# Designing a nanobody against a Paraprevotella DUF3874 domain-containing protein

Target sequence: CPAEEAFARHFRAARPDEEALSVSLPELIALLRKRQPGTLTSIGMQEFSRALVAAGVERRHTEKGNRYQIVPLKTSNSYNQHFCKKS

Starting nanobody: EVQLVESGGGLVQAGGFLRLSCELRGSISNILSMAWFRQAPGKEREFVAGMVLEESYAEFVKGRFTISRDNAKSTVYLQMSSLKPEDTAIYFCARKKNLDVGPFRPEDLYWGRGTQVTVSS

This is the structural model for those sequences.
């Protein structure tokens, strides 16, 4: 789950009533690749989407597709490395 | 609903410094998509500086201005240095209506009322 681990290092789910960036999955992947070059070589889009939603990221359906509500972390954070392996 | 209130403008000598402030009112916990624009008399508003995830600046800024934020005060700043008479304008704070990572398009922004900056020679 490299994509989920990369997400957790740089972003988090928006809290209720919190202003958030609204991004598509391709936009989010581009942001992650910029922040961690070479990290995202193979990505299961449906798996990534499910992991984000399971981690509490709000998905909004729009006329231009699904958009995910995220907030950038100010510094690197290691606390979220494990969420994609939950069972 | 977000309300933007600019302040800090005034009259300053060429080569001088000013810090503009933009207070965001409306219970905003993070400042994610903000920009400064300016408009001289008879001209269109032009982009000065913006901040989505990273800072961006118009070419004419040339390192003289810095955009920054203070989330605890719900405030965005424009630190202006080495001011020139051509920097004379009304400076507007702007925020995206939809918080995305795209460019700052004027039609997609909420605008403040502006603060006047006048730079004398």
């Amino acid at each position: 789950c490299p994509a989920e681990e990369a997400f957790a290092r740089h972003f988090r789910a928006a809290r209720p009533d919190e202003e958030a960036l609204s991004v598509s999955l391709p936009e989010l992947i581009a942001l992650l690749r910029k922040r961690q070059p070479g990290t995202l070589t193979s990505i299961g889009m449906q798996e990534f989407s499910r992991a984000l939603v399971a981690a509490g990221v709000e998905r909004r359906h729009t006329e231009k597709g699904n958009r995910y509500q995220i907030v950038p972390l100010k510094t690197s954070n290691s606390y979220n490395q494990h969420f994609c392996k939950k069972s | 609903e977000v309300q933007l209130v600019e302040s800090g403008g005034g009259l300053v000598q060429a080569g001088g410094f000013l810090r503009l402030s933009c207070e965001l009112r409306g219970s905003i916990s993070n400042i994610l998509s903000m920009a400064w624009f300016r408009q001289a008399p008879g001209k269109e508003r032009e982009f000065v500086a913006g901040m989505v995830l990273e800072e961006s600046y118009a070419e004419f800024v040339k390192g003289r201005f810095t955009i920054s934020r203070d989330n605890a005060k719900s405030t965005v700043y424009l630190q202006m240095s080495s001011l020139k008479p051509e920097d004379t304008a009304i400076y507007f704070c702007a925020r995206k209506k939809n918080l995305d990572v795209g460019p700052f398009r004027p039609e997609d922004l909420y605008w403040g009322r502006g603060t006047q900056v006048t730079v004398s020679s």

The site on the target combines a loop (Asp17, Glu18, Glu19, Ala20), strand residues (Leu21, Ser22, Val23, Val71, Pro72) and helical residues (Glu27, Leu31, Lys34, Arg35). Numbering is sequential along each chain, with no antibody scheme.

All structures and binding outcomes here are computed predictions, and none has been measured. Mutations are always in the nanobody, and each design is compared with its parent, the best design so far.

## Design 1

What does Leu53Thr + Glu54Ser in CDR2 do?

Result: Predicted affinity stays about level, so the parent is kept. Thr53 still packs against target Phe11 and Leu31 but loses Leu21 and Pro72, while Ser54 gives up the salt bridge to target Lys34. New backbone hydrogen bonds, from binder Thr53 to target Arg35 and binder Ser29 to target Glu19, may compensate.

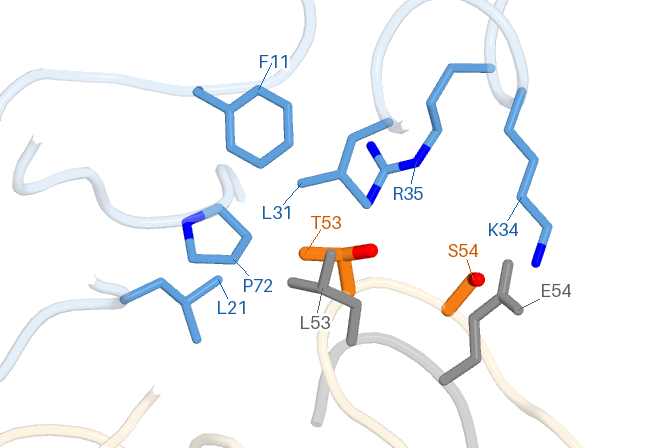
Leu53Thr + Glu54Ser near target Phe11, Leu31 and Lys34, with old side chains gray, new ones orange and target residues blue. Throughout, dashed lines are the polar contacts of just the one model drawn; the discussion ignores those that don't recur across predictions.

## Design 2

How does Val101Leu in CDR3 fare?

Result: The design is predicted to bind more tightly and becomes the parent. Leu101 keeps valine's contacts with target Val23 and Glu27 and also reaches Leu21. The extra carbon probably lets it cover more of this largely nonpolar patch.

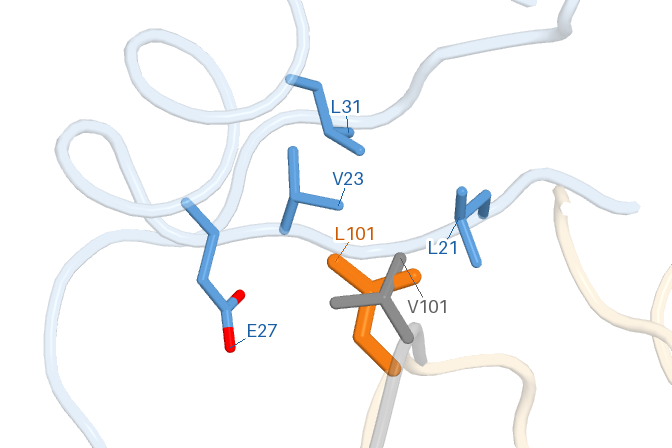
Val101Leu beside target Leu21, Val23, Glu27 and Leu31.

## Design 3

What happens with Leu99Trp in CDR3?

Result: Predicted affinity falls sharply, and the parent stays. Leu99 lies against target Glu19, Ala20 and Leu21, with a backbone-to-backbone hydrogen bond to Ser22. The tryptophan version cannot be placed reliably, so the larger ring may be hard to accommodate among these neighbors.

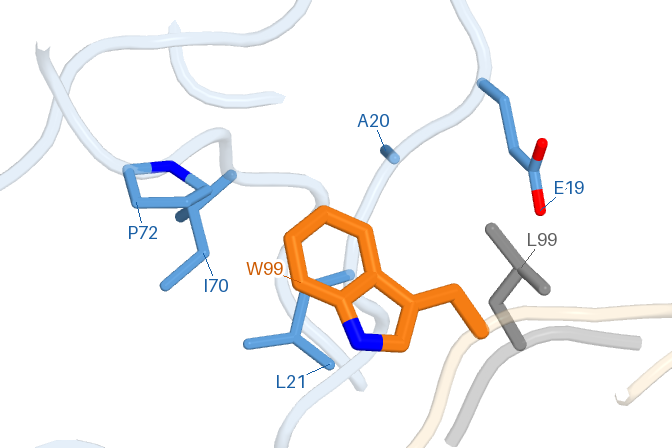
Leu99Trp near target Glu19, Ala20, Leu21 and Pro72.

## Design 4

What is the effect of Leu53Trp?

Result: Weaker binding is predicted, so the mutation is dropped. Trp53 keeps target Phe11 and Leu31 but trades Leu21 and Pro72 for His10 and Arg35. A broad, rigid ring seems to fit this hydrophobic patch less well than leucine.

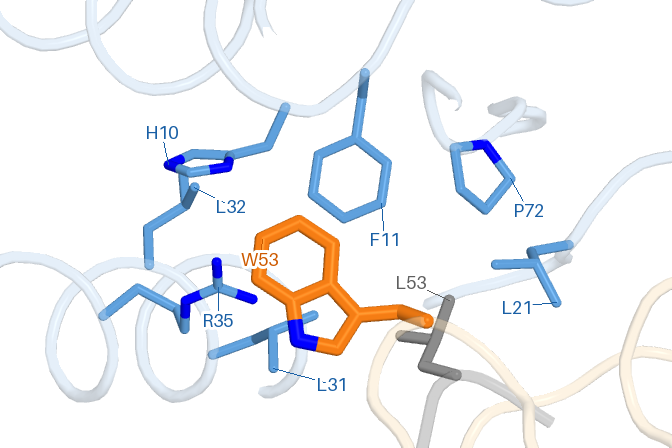
Leu53Trp among target His10, Phe11, Leu21, Leu31, Arg35 and Pro72.

## Design 5

How does Leu53Met + Leu99Phe + Leu101Ile compare?

Result: Predicted affinity falls, and the parent is retained. All three original leucines touch target Leu21. Their replacements are also hydrophobic, which suggests that shape matters, but the modelled complex is too uncertain to single out a cause.

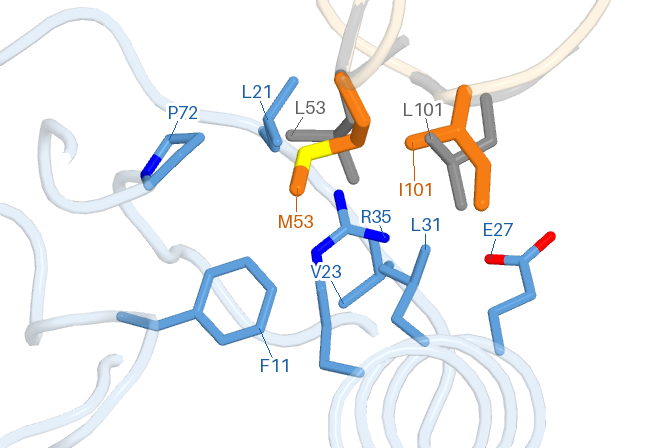
Leu53Met and Leu101Ile with target Phe11, Leu21, Val23 and Leu31.

## Design 6

What follows from Ser29Pro + Leu32Val + Arg95His?

Result: This design is predicted to bind far more weakly and is set aside. In the parent, Ser29 grazes the target's acidic loop, Leu32 rests on target Ala20 and Pro72, and Arg95 pairs with target Glu19. No dependable binding geometry emerges. Mostly neutral histidine could forfeit the salt bridge, though any of the three changes may contribute.

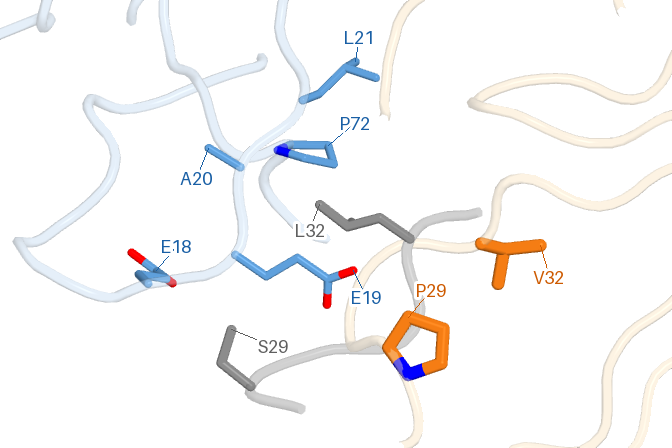
Leu32Val and Ser29Pro near target Glu18, Glu19, Ala20 and Pro72.

## Design 7

What does Leu53Ile change?

Result: Predicted affinity hardly moves, leaving the parent in place. Ile53 keeps target Phe11, Leu21 and Leu31 but loses Pro72. Elsewhere, binder Ser29 gains a backbone hydrogen bond to target Glu19, and binder Asn71 leaves target Lys74. The patch apparently accepts either branched isomer.

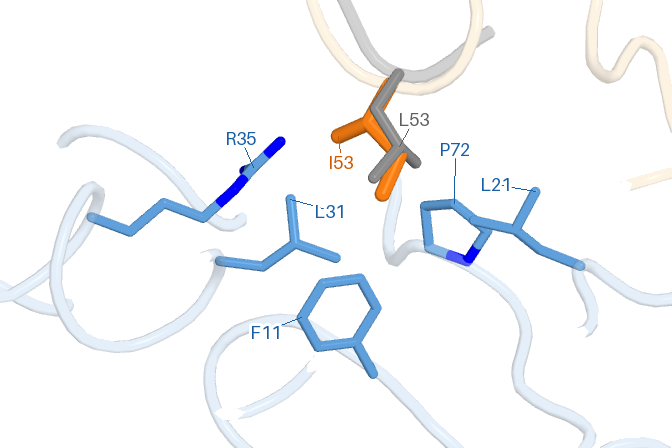
Leu53Ile beside target Phe11, Leu21, Leu31 and Pro72.

## Design 8

How does Ser29Ile + Arg95Lys + Leu99Trp perform?

Result: Predicted affinity rises, and all three mutations pass into the new parent. Ile29 packs against target Glu18, and Lys95 maintains the salt bridge to Glu19. Trp99 keeps leucine's contacts, including the backbone bond to target Ser22, and adds Pro72. Binder Asn30 gains packing with target Glu19, while binder Asn71 loses Lys74.

Leu99Trp alone lowers predicted affinity in Design 3, so its effect evidently depends on position 29, position 95 or both.

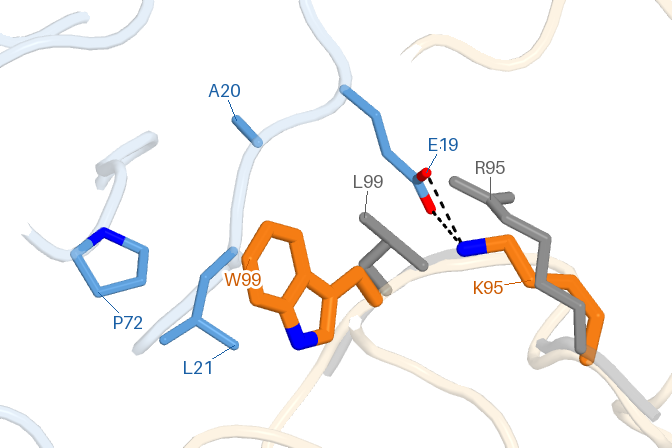
Leu99Trp and Arg95Lys near target Glu19, Ala20, Leu21 and Pro72.

## Design 9

What comes of Ile29Leu + Leu53Gly + Leu101Ala?

Result: Predicted affinity falls steeply, so nothing is carried forward. The parent's Ile29 touches target Glu18, and its Leu53 and Leu101 both contact target Leu21 and Leu31. Glycine and alanine remove most of that nonpolar bulk, a plausible cause, although the new arrangement is unresolved.

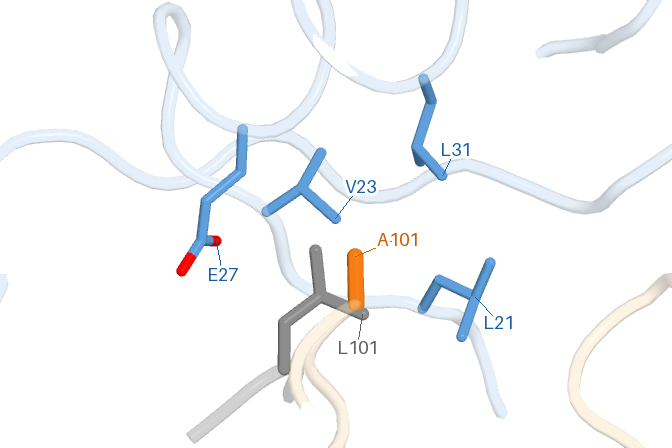
Leu101Ala near target Leu21, Val23, Glu27 and Leu31.

## Design 10

What does Leu53Glu + Asp100Glu do?

Result: Much weaker binding is predicted, and the parent stands. Asp100 only brushes target Leu21, Ser22 and Arg67, whereas Leu53 sits among hydrophobic side chains. Putting a charge there is the likelier problem, but the mutations are not separated and the model settles on no trustworthy structure.

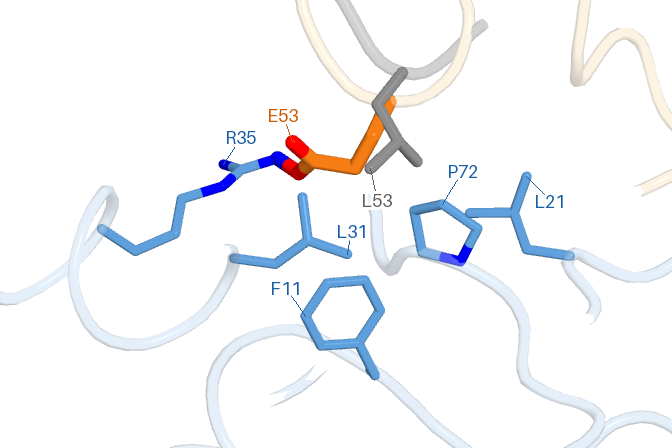
Leu53Glu among target Phe11, Leu21, Leu31 and Pro72.

## Design 11

How does Leu53His fare?

Result: The design is predicted to bind far more weakly and is discarded. His53 keeps target Phe11, Leu31 and Pro72, loses Leu21, and packs and hydrogen-bonds with Arg35. Thr53 also loses Leu21 in Design 1 with no overall cost, so the trouble may be the fit of a polar ring.

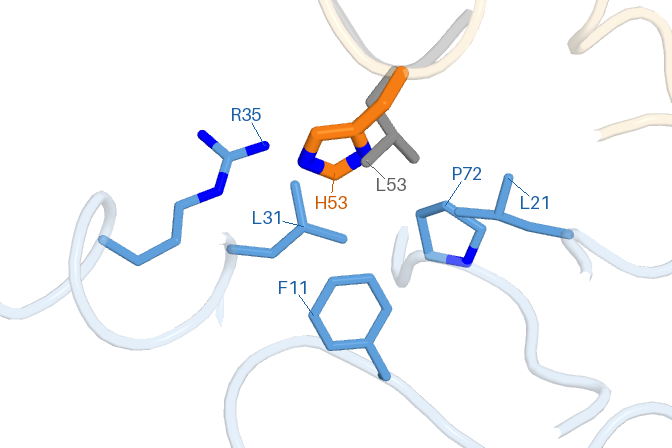
Leu53His beside target Phe11, Leu21, Leu31, Arg35 and Pro72.

## Design 12

What happens with Ile28Asn + Asn30His in CDR1?

Result: Tighter binding is predicted, making this the parent. Ile28 barely reaches target Glu19, but Asn28 packs and hydrogen-bonds with Asp17 and pairs backbones with Glu19. Asn30 engages only target Glu19, while His30 hydrogen-bonds to Glu18, packs against Glu18, Glu19 and Val71, and has a backbone bond to Glu19. Binder Ile29 also gains packing with target Glu19.

Hydrogen-bond donors plausibly suit this acidic loop, though the gain belongs to the pair.

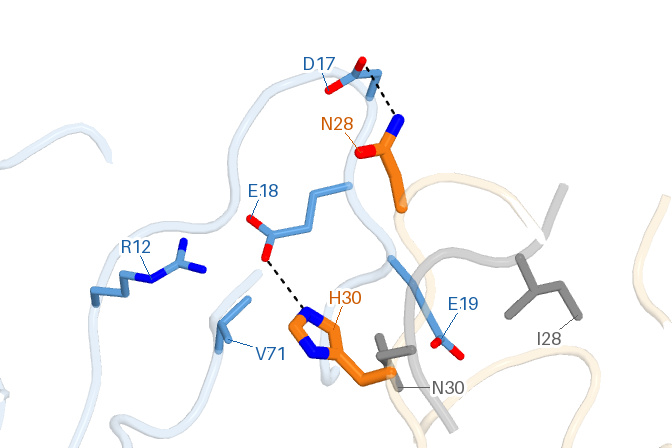
Asn30His and Ile28Asn with target Asp17, Glu18, Glu19 and Val71.

## Design 13

What is the effect of Leu53Trp + Asp100Tyr + Leu101His?

Result: Predicted affinity falls a long way, and the parent is unchanged. Rings replace the lightly engaged Asp100 and both leucines that cover target Leu21 and Leu31. Crowding is possible, in line with Design 4, but there is no credible complex to inspect.

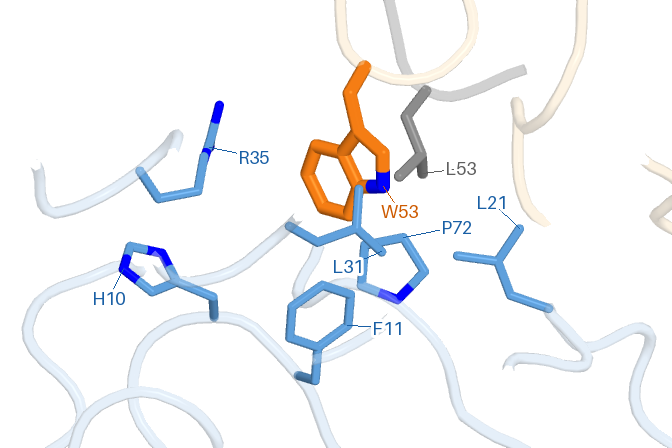
Leu53Trp near target Phe11, Leu21, Leu31 and Pro72.

## Design 14

How does His30Arg compare?

Result: The design is predicted to bind more weakly, so histidine stays. Arg30 forms a salt bridge with target Glu18 but approaches the like-charged Arg12. Histidine's packing against target Glu18, Glu19 and Val71 disappears, as does that of binder Ile29 against Glu19. Repulsion and lost packing probably outweigh the new charge pair.

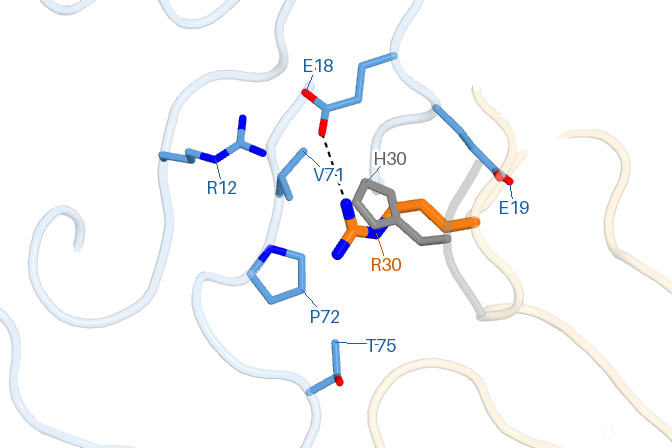
His30Arg among target Arg12, Glu18, Glu19 and Val71.

## Design 15

What does Lys95Arg in CDR3 do?

Result: Predicted affinity falls sharply, and lysine is retained. Arg95 still forms the salt bridge to target Glu19, but the nanobody shifts. Binder Asn28 loses its packing with target Asp17 and its backbone bond to Glu19, and binder Ile29 leaves Glu19. Design 3 also combines Arg95 with Trp99, hinting that the slimmer lysine makes room for tryptophan.

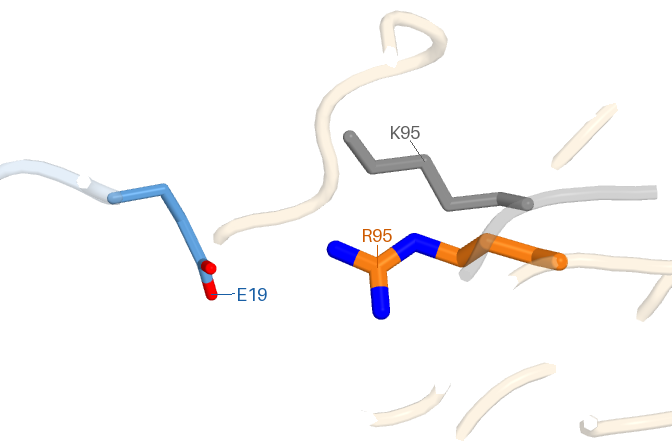
Lys95Arg beside target Glu19.

## Design 16

What follows from Asn28Ser + Asp100Tyr?

Result: Far weaker binding is predicted, so both mutations are dropped. Ser28 only skims target Asp17 and lacks asparagine's hydrogen bonds. Binder His30 also loses its hydrogen bond to target Glu18 and its packing with Glu18 and Glu19. Tyr100, like aspartate, makes little contact. A loosened CDR1 is the likely explanation, though tyrosine may contribute.

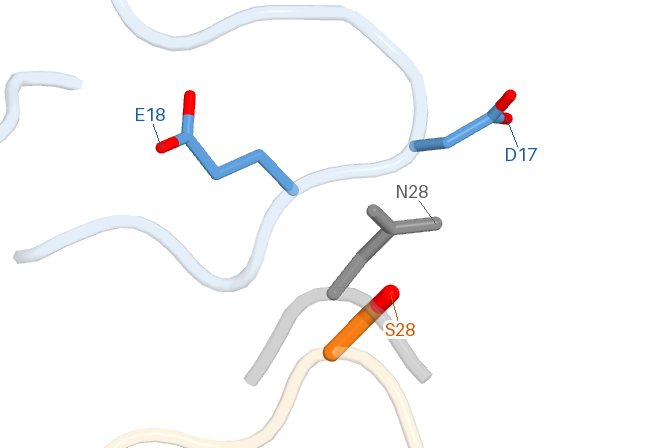
Asn28Ser near target Asp17 and Glu18.

## Design 17

How does Asn28Ile + Leu101Val perform?

Result: Predicted affinity falls heavily, and the parent remains. Both positions revert to their starting residues, and the docking becomes uncertain. Isoleucine's side chain cannot hydrogen-bond to target Asp17, and valine has less reach toward target Leu21 and Leu31, consistent with Designs 12 and 2.

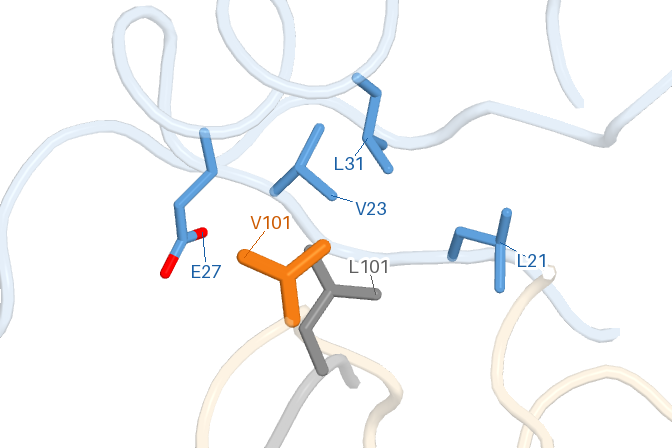
Leu101Val beside target Leu21, Val23, Glu27 and Leu31.

## Design 18

What does Ser33Gly in CDR1 change?

Result: The design is predicted to bind more tightly and becomes the parent. Ser33 makes only glancing contact with target Glu19, and Gly33 has no consistent contact at all. The contacts do not explain the gain, though extra room or backbone freedom might.

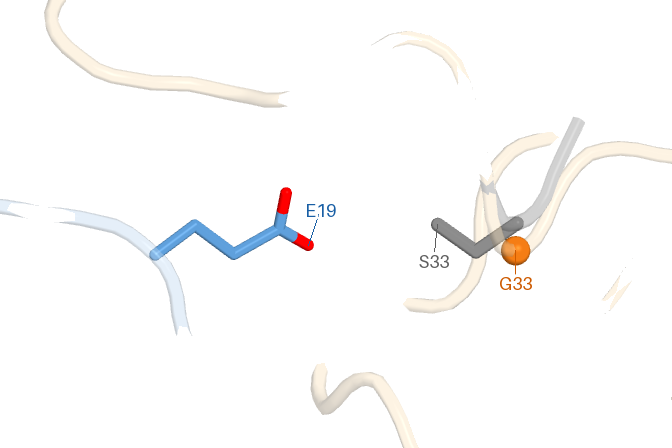
Ser33Gly near target Glu19.

## The best design

Design 18 is the best overall, with a confidently modelled interface and predicted affinity far above the start. It carries Ile28Asn + Ser29Ile + Asn30His + Ser33Gly + Arg95Lys + Leu99Trp + Val101Leu.

Final sequence: EVQLVESGGGLVQAGGFLRLSCELRGSNIHILGMAWFRQAPGKEREFVAGMVLEESYAEFVKGRFTISRDNAKSTVYLQMSSLKPEDTAIYFCAKKKNWDLGPFRPEDLYWGRGTQVTVSS

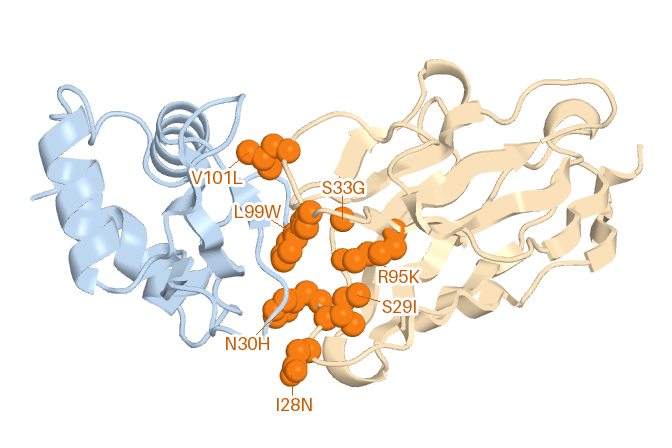
The final complex, with the target pale blue, the nanobody pale orange and side chains that differ from the start as orange spheres.

## What this target wants

Along the target's acidic Asp17–Glu19 loop, the predictions favor neutral hydrogen-bond donors at binder positions 28 and 30 (asparagine and histidine), with Ile29 packing between them and glycine at 33. At 95 they favor lysine, which pairs with target Glu19 while preserving the CDR1 contacts.

Around target Leu21, they favor hydrophobic side chains: leucine or isoleucine at binder position 53, leucine at 101, and tryptophan at 99 when accompanied by Lys95 and Ile29. Binder Glu54 retains its salt bridge to target Lys34, but Design 1 suggests it is replaceable.

The predictions disfavor rings at 53, arginine at 30, and arginine at 95 alongside Trp99. Combinations that shrink Leu101, put glycine or a charge at 53, or replace Asn28 also lower predicted affinity.